# Fitting a minibinder to ribosomal protein bS6

A tryptophan lies on a β-strand of the small ribosomal subunit protein bS6, offering its broad ring to any protein that approaches. Around it are hydrophobic and charged side chains and an adjoining loop. This surface is the target for a helical, 76-residue minibinder.

Target sequence: MRQYELMIILDPSQDERTVAPSLDKFLEVVRKDKGDVVKVDVWGKRRLAYPINKKEEGIYAVIDLKCESATVLELDRVLNLNDGVLRTKVLRLDK

Starting binder: SSRREIIKEAMKKAAEIAKDNPEEAEKIVEKAWKEADKELKIKAFFMLLALEGILYYPDLKEIGLKAIEEIVKELN

Folding the sequences together gives this model.
Amino acid sequence: MRQYELMIILDPSQDERTVAPSLDKFLEVVRKDKGDVVKVDVWGKRRLAYPINKKEEGIYAVIDLKCESATVLELDRVLNLNDGVLRTKVLRLDK
Amino acid sequence: SSRREIIKEAMKKAAEIAKDNPEEAEKIVEKAWKEADKELKIKAFFMLLALEGILYYPDLKEIGLKAIEEIVKELN
Repeated sequence: MRQYELMIILDPSQDERTVAPSLDKFLEVVRKDKGDVVKVDVWGKRRLAYPINKKEEGIYAVIDLKCESATVLELDRVLNLNDGVLRTKVLRLDK
Repeated sequence: SSRREIIKEAMKKAAEIAKDNPEEAEKIVEKAWKEADKELKIKAFFMLLALEGILYYPDLKEIGLKAIEEIVKELN
């Protein structure tokens, strides 16, 4: 098991209060692989450093994970298939 | 200096070398991300997106370098 942090920028039209529940279905990838979703931290709607898809704001969420590399890569892949996700970035914390 | 200032200086160094050594700049920003507070993590996230463009997408190099420069201006 390795430690990862995943930052997600979501379409600003979404309701911040429903972000964590809406992410939960994607996080099942981690639970199915016996990984651990350590924390889901929704930071809320904030300005982007530059526009993405003509959006100047996005909803930021940060997820801390303990899982295998294949698991976090599959999670990242599935998230990026969702039209409500503007960008993601995965960082390994424990190396 | 404080931990926050050390992280800011690392990000400034990454910006200085981004044109000529974007791979090392990426490593510096990734390390800064691990230790950064919320505000600095956002800036590091966008620096990493810009560096991805510089490293892997030739038509994004100038856009990426400009984005990094603008992000670092906000650290001062």

All structures and outcomes here are computed predictions, with none measured in the lab. Each variant makes replacements in the binder and is compared with the baseline, the best design so far.

## 1. Ile42Lys

Problem: Is Ile42Lys predicted to hurt or help binding?

Solution: It hurts predicted binding badly. Ile42, on binder helix 3, rests against the target's Trp43 and Tyr60. Lysine keeps only Trp43, and the binder shifts. New salt bridges elsewhere do not compensate, which suggests that this aromatic patch is a poor home for a charge.

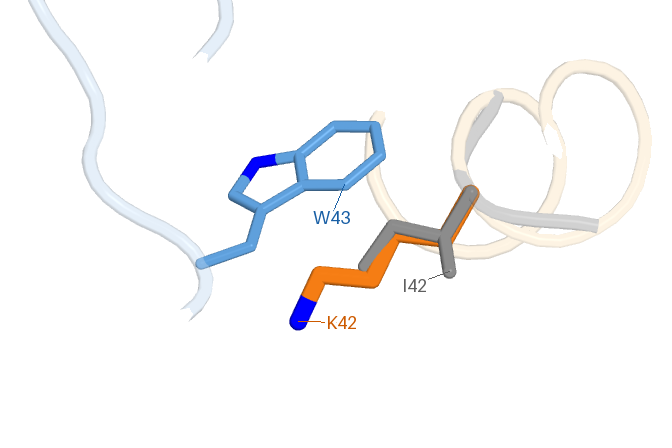
Ile42Lys beside target Trp43, with the old binder overlaid on the new pose, the old side chain gray, the new one orange and the target blue. These views use one predicted model apiece and draw its polar contacts as dashes; the description keeps to bonds found in a majority of the models.

## 2. Trp33Arg

Problem: Should we expect Trp33Arg to keep, gain or lose binding?

Solution: It is expected to lose binding. Trp33, on helix 2, hydrogen-bonds to the target's Glu5 and touches Met7, Lys89 and Leu91. Arginine adds a salt bridge to Glu5 and hydrogen bonds to the target backbone, but gives up Met7. Those polar links probably cannot replace a broad nonpolar ring.

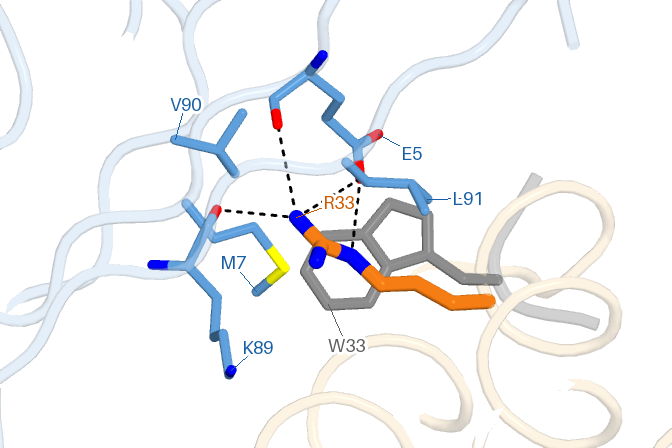
Trp33Arg with target Glu5, Met7, Lys89 and Leu91.

## 3. Phe45Met/Glu52Met

Problem: For Phe45Met/Glu52Met, which way does predicted binding move?

Solution: Upward: predicted binding improves, and this becomes the baseline. Both positions lie on helix 3. Phe45 contacts the target's Met7, Ile9 and Arg87 through Lys89, whereas the flexible methionine lies against Met7, Trp43 and Tyr60. Met52 trades glutamate's salt bridge with target Lys89 for packing against it, and in the shifted pose the binder's Glu26 and Glu30 pair with that lysine. Because the replacements arrive together, neither can take the credit alone.

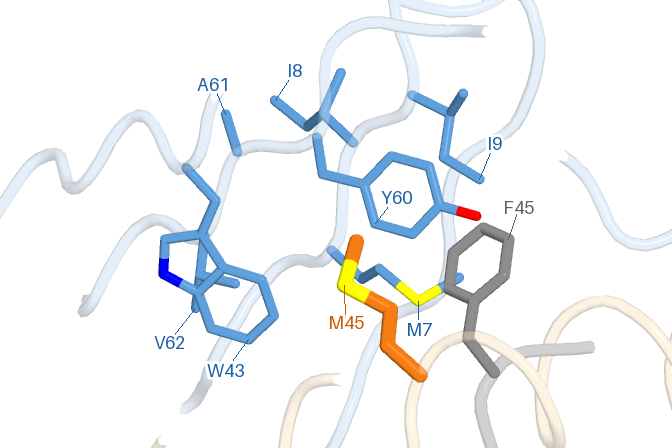
Phe45Met with target Met7, Ile9, Trp43 and Tyr60.

## 4. Lys38Glu

Problem: Imagine the new baseline with only Lys38Glu added. How would its affinity compare?

Solution: Predicted affinity is lower. Either side chain at this helix 3 position touches target Trp43, and glutamate adds a salt bridge to target Arg46. Meanwhile the binder moves, and its Glu26 and Glu30 part from target Lys89. The contacts leave the cause uncertain, but an attractive charge pair is evidently no guarantee of improvement.

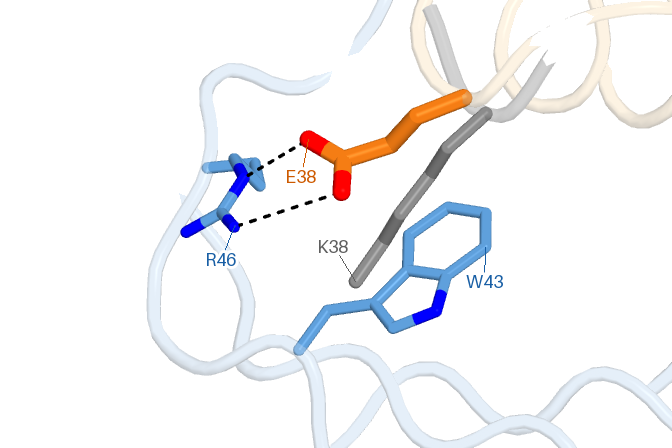
Lys38Glu with target Trp43 and Arg46, the old binder overlaid on the new pose.

## 5. Phe46Leu

Problem: Does Phe46Leu hurt or help modelled binding?

Solution: Neither, so Phe46 stays. From helix 3, its ring meets the target's Arg47, Leu48 and Ala49. Leucine lets go of Ala49 but keeps the others, apparently supplying enough hydrophobic surface.

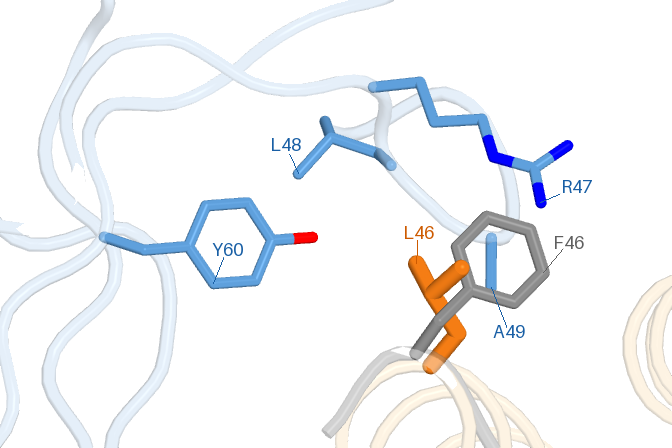
Phe46Leu with target Arg47, Leu48, Ala49 and Tyr60.

## 6. Met45Ile

Problem: Is Met45Ile expected to keep, gain or lose binding?

Solution: It is expected to keep it, and the baseline retains methionine. Isoleucine reaches the same target residues, Met7, Trp43 and Tyr60, with some reshuffling around binder Trp33. This spot seems to accept a medium-sized nonpolar side chain, branched or not.

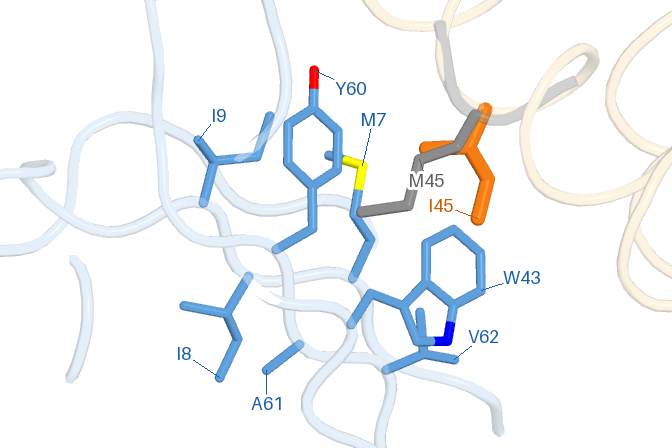
Met45Ile with target Met7, Trp43, Tyr60 and their neighbours.

## 7. Ala67Val

Problem: For Ala67Val, what is the direction of any change in binding?

Solution: No clear change is predicted, so Ala67 remains. This helix 4 position moves from the target's Ala49 to Tyr50 as the pose adjusts. The salt bridges from binder Glu26 and Glu30 to target Lys89 vanish here too, suggesting that they are dispensable.

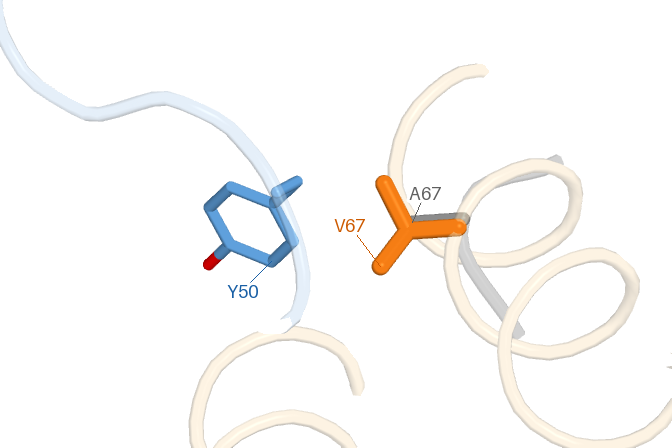
Ala67Val beside target Tyr50, with the old binder superimposed on the new pose.

## 8. Ile42Val/Gly53Trp

Problem: Suppose a binder differs from the baseline only by Ile42Val/Gly53Trp. How would its affinity compare?

Solution: Its computed affinity is lower. Valine keeps target Trp43 and exchanges Arg46 for Tyr60. Further along helix 3, Gly53 makes a backbone hydrogen bond to target Tyr50; tryptophan leans on that tyrosine without the bond, and the binder shifts. Crowding at the loop is plausible, although either replacement could be responsible.

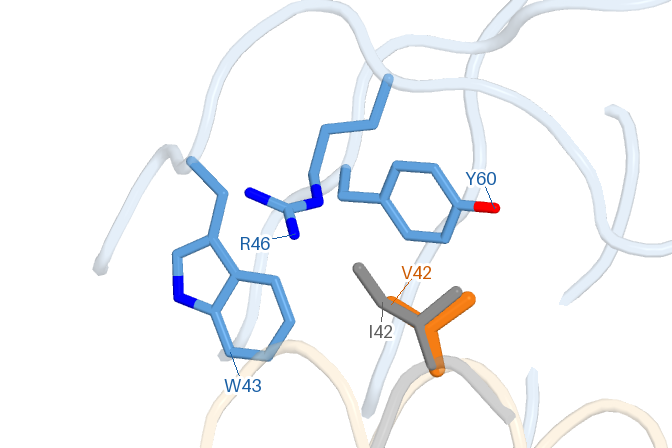
Ile42Val with target Trp43, Arg46 and Tyr60, the old binder overlaid on the new pose.

## 9. Gly53Ile

Problem: Does Gly53Ile hurt or help binding?

Solution: It is predicted to hurt. The backbone hydrogen bond to target Tyr50 disappears, the pose changes, and isoleucine finds no lasting partner on the target. Having no side chain may be what lets glycine approach the loop so closely.

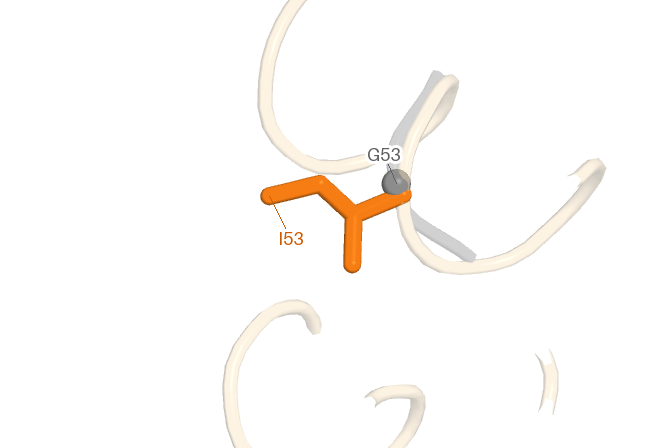
Gly53Ile with the old binder overlaid on the new pose and no target residue near enough to draw.

## 10. Leu60Phe

Problem: Would you expect Leu60Phe to keep, gain or lose binding?

Solution: The prediction is a loss. Leu60, on helix 4, nestles against target Tyr50. Aromatic rings often pair well, yet phenylalanine makes no consistent target contact here. Its larger, flatter shape probably fits the space less well.

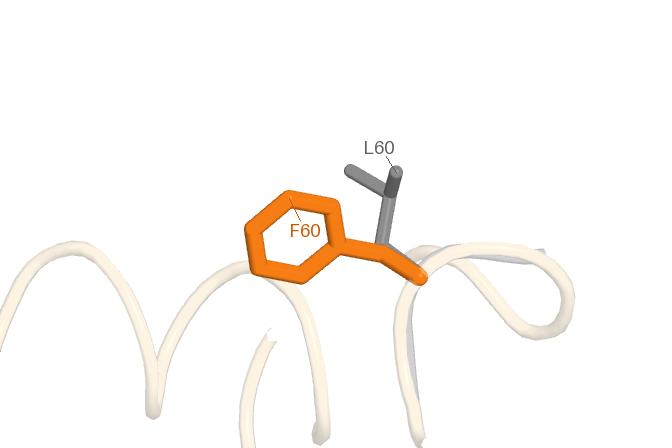
Leu60Phe, with the old binder superimposed on the new pose and no target residue within drawing range.

## 11. Ala50Gly

Problem: In which direction, if any, does Ala50Gly move binding?

Solution: Downward: modelled binding deteriorates. Both residues only graze the target's Ala49 and Tyr50, so the contacts do not explain it. One possibility is that glycine, a poor helix former, loosens helix 3.

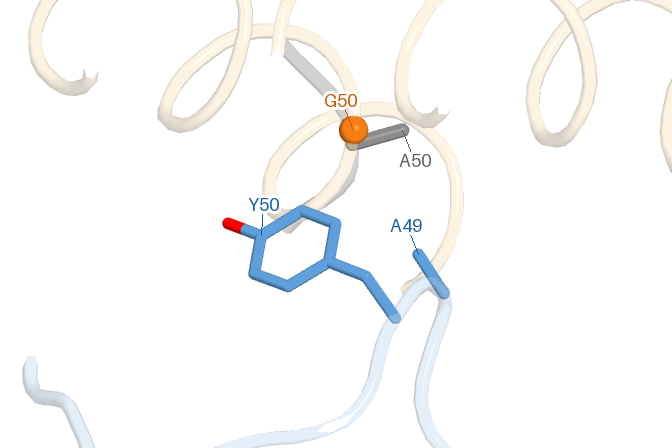
Ala50Gly with target Ala49 and Tyr50.

## 12. Lys34Gln

Problem: Picture the baseline with Lys34Gln as its only change. How would affinity compare?

Solution: Predicted affinity is comparable, and Lys34 stays. Both side chains reach from helix 2 to target Leu93. Glutamine adds hydrogen bonds to the target backbone at Arg92 and Asp94, but these may merely replace bonds to water.

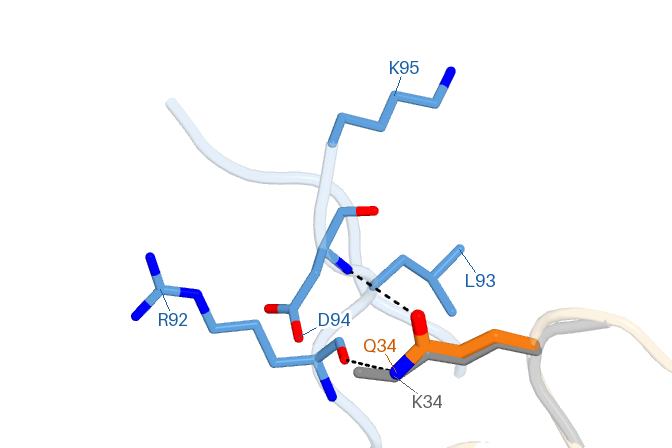
Lys34Gln with target Arg92, Leu93, Asp94 and Lys95.

## 13. Leu49Phe

Problem: Does Leu49Phe hurt or help binding?

Solution: It helps predicted binding and joins the baseline. Leu49, on helix 3, contacts the target's Ile9, Arg87 and the loop from Leu48 to Tyr50. Phenylalanine lies across the strands instead, touching Met7, Ile9, Arg87, Thr88 and Lys89 while preserving the backbone hydrogen bond to Tyr50. The ring probably covers this surface more fully, outweighing a lost salt bridge between binder Lys41 and target Glu5.

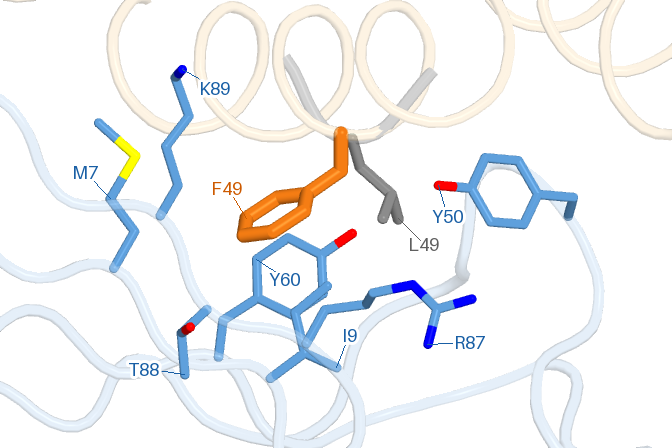
Leu49Phe with target Met7, Ile9, Tyr50 and Arg87 through Lys89.

## 14. Ala67Leu

Problem: Is Ala67Leu likely to keep, gain or lose binding?

Solution: It is predicted to lose a great deal. Leucine touches target Ala49 just as alanine does, but binder Phe46 leaves target Leu48 for Tyr60, and some helix 2 packing is lost. These changes hardly explain so large a drop. With valine tolerated on the earlier baseline, leucine may exceed the available room.

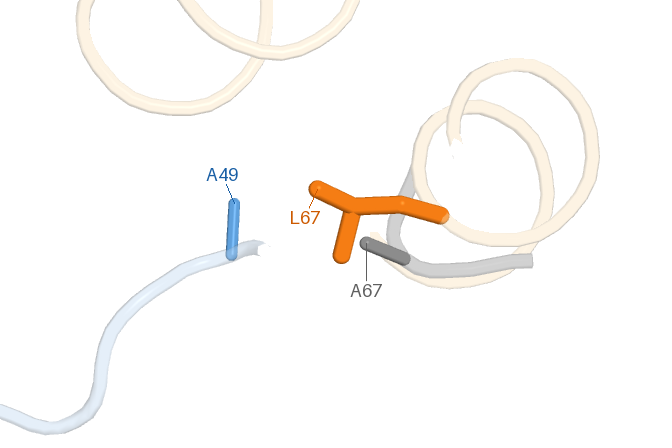
Ala67Leu beside target Ala49.

## 15. Ile42Lys

Problem: On the current baseline, which way does Ile42Lys move binding?

Solution: Sharply downward, according to the prediction. Ile42 now rests on the target's Trp43 and Arg46. Lysine retains only Trp43, and the binder's Lys38 and Lys41 both lose touch with that ring. The same result in two backgrounds suggests that a positive charge is ill suited here.

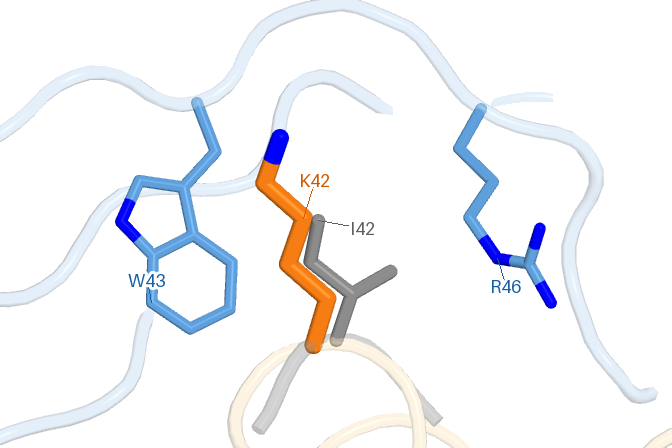
Ile42Lys with target Trp43 and Arg46.

## 16. Met45Tyr/Ala50Met

Problem: Imagine adding only Met45Tyr/Ala50Met to the baseline. How would affinity compare?

Solution: Predicted affinity is far lower. In the baseline, Met45 meets the target's Met7, Trp43 and Tyr60, while Ala50 skims the loop. The variant cannot be placed reliably on the target, so its contacts are unknown. Both replacements add bulk to helix 3, and either or both might obstruct the fit.

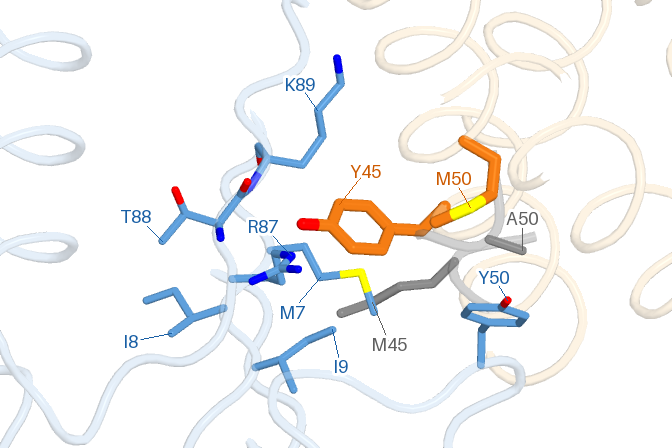
Met45Tyr/Ala50Met with target Met7, Ile9, Tyr50 and Arg87 through Lys89.

## 17. Gly53Asp

Problem: Does Gly53Asp hurt or help binding?

Solution: It hurts computed binding severely. Aspartate touches and hydrogen-bonds to target Tyr50 and forms a salt bridge with target Arg87. However, glycine's backbone hydrogen bond is gone, and binder Phe46 loses the target's Arg47 and Leu48. As with tryptophan and isoleucine, a side chain here seems to disturb the fit along the loop.

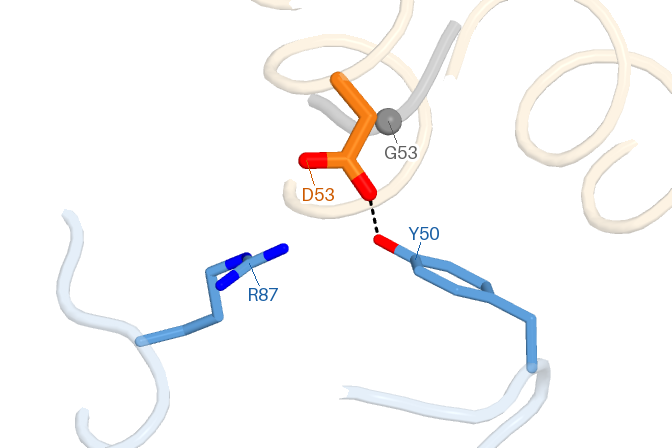
Gly53Asp with target Tyr50 and Arg87.

## What bS6 wants from a binder

The best design carries Phe45Met/Leu49Phe/Glu52Met. Its predicted binding is far better than the starting binder's, and its interface is modelled with confidence.

Final binder: SSRREIIKEAMKKAAEIAKDNPEEAEKIVEKAWKEADKELKIKAMFMLFALMGILYYPDLKEIGLKAIEEIVKELN

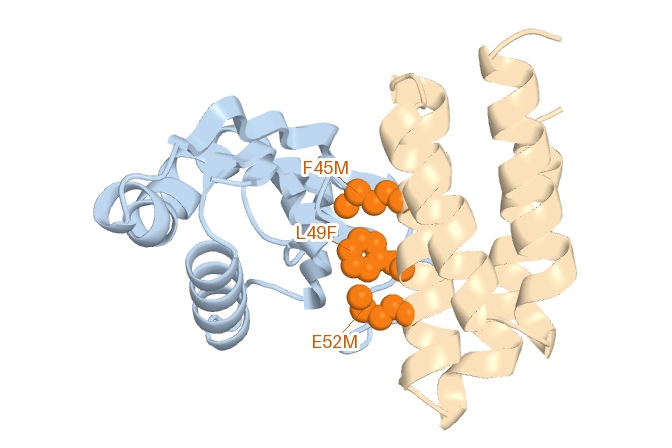
The final complex, with the target pale blue, the binder pale orange and side chains that differ from the start as orange spheres.

The predictions favor hydrophobic coverage of the target's strands. On the binder, that means tryptophan at 33 over target Met7 and Leu91, isoleucine at 42 against Trp43, methionine or isoleucine at 45 beside Tyr60, and phenylalanine at 49 across Ile9 and Arg87 through Lys89. Binder Met52, against target Lys89, is supported only in combination with Met45.

Along the target's Ala49 and Tyr50 loop, they favor a close fit: phenylalanine or leucine at binder position 46, alanine at 50, glycine at 53, leucine at 60 and a small residue such as alanine at 67.

They argue against lysine at 42, arginine at 33, glutamate at 38, glycine at 50, and bulky replacements at 53, 60 or 67. Extra salt bridges and hydrogen bonds deserve caution too: where a new side chain supplies them here, predicted binding stays level or falls.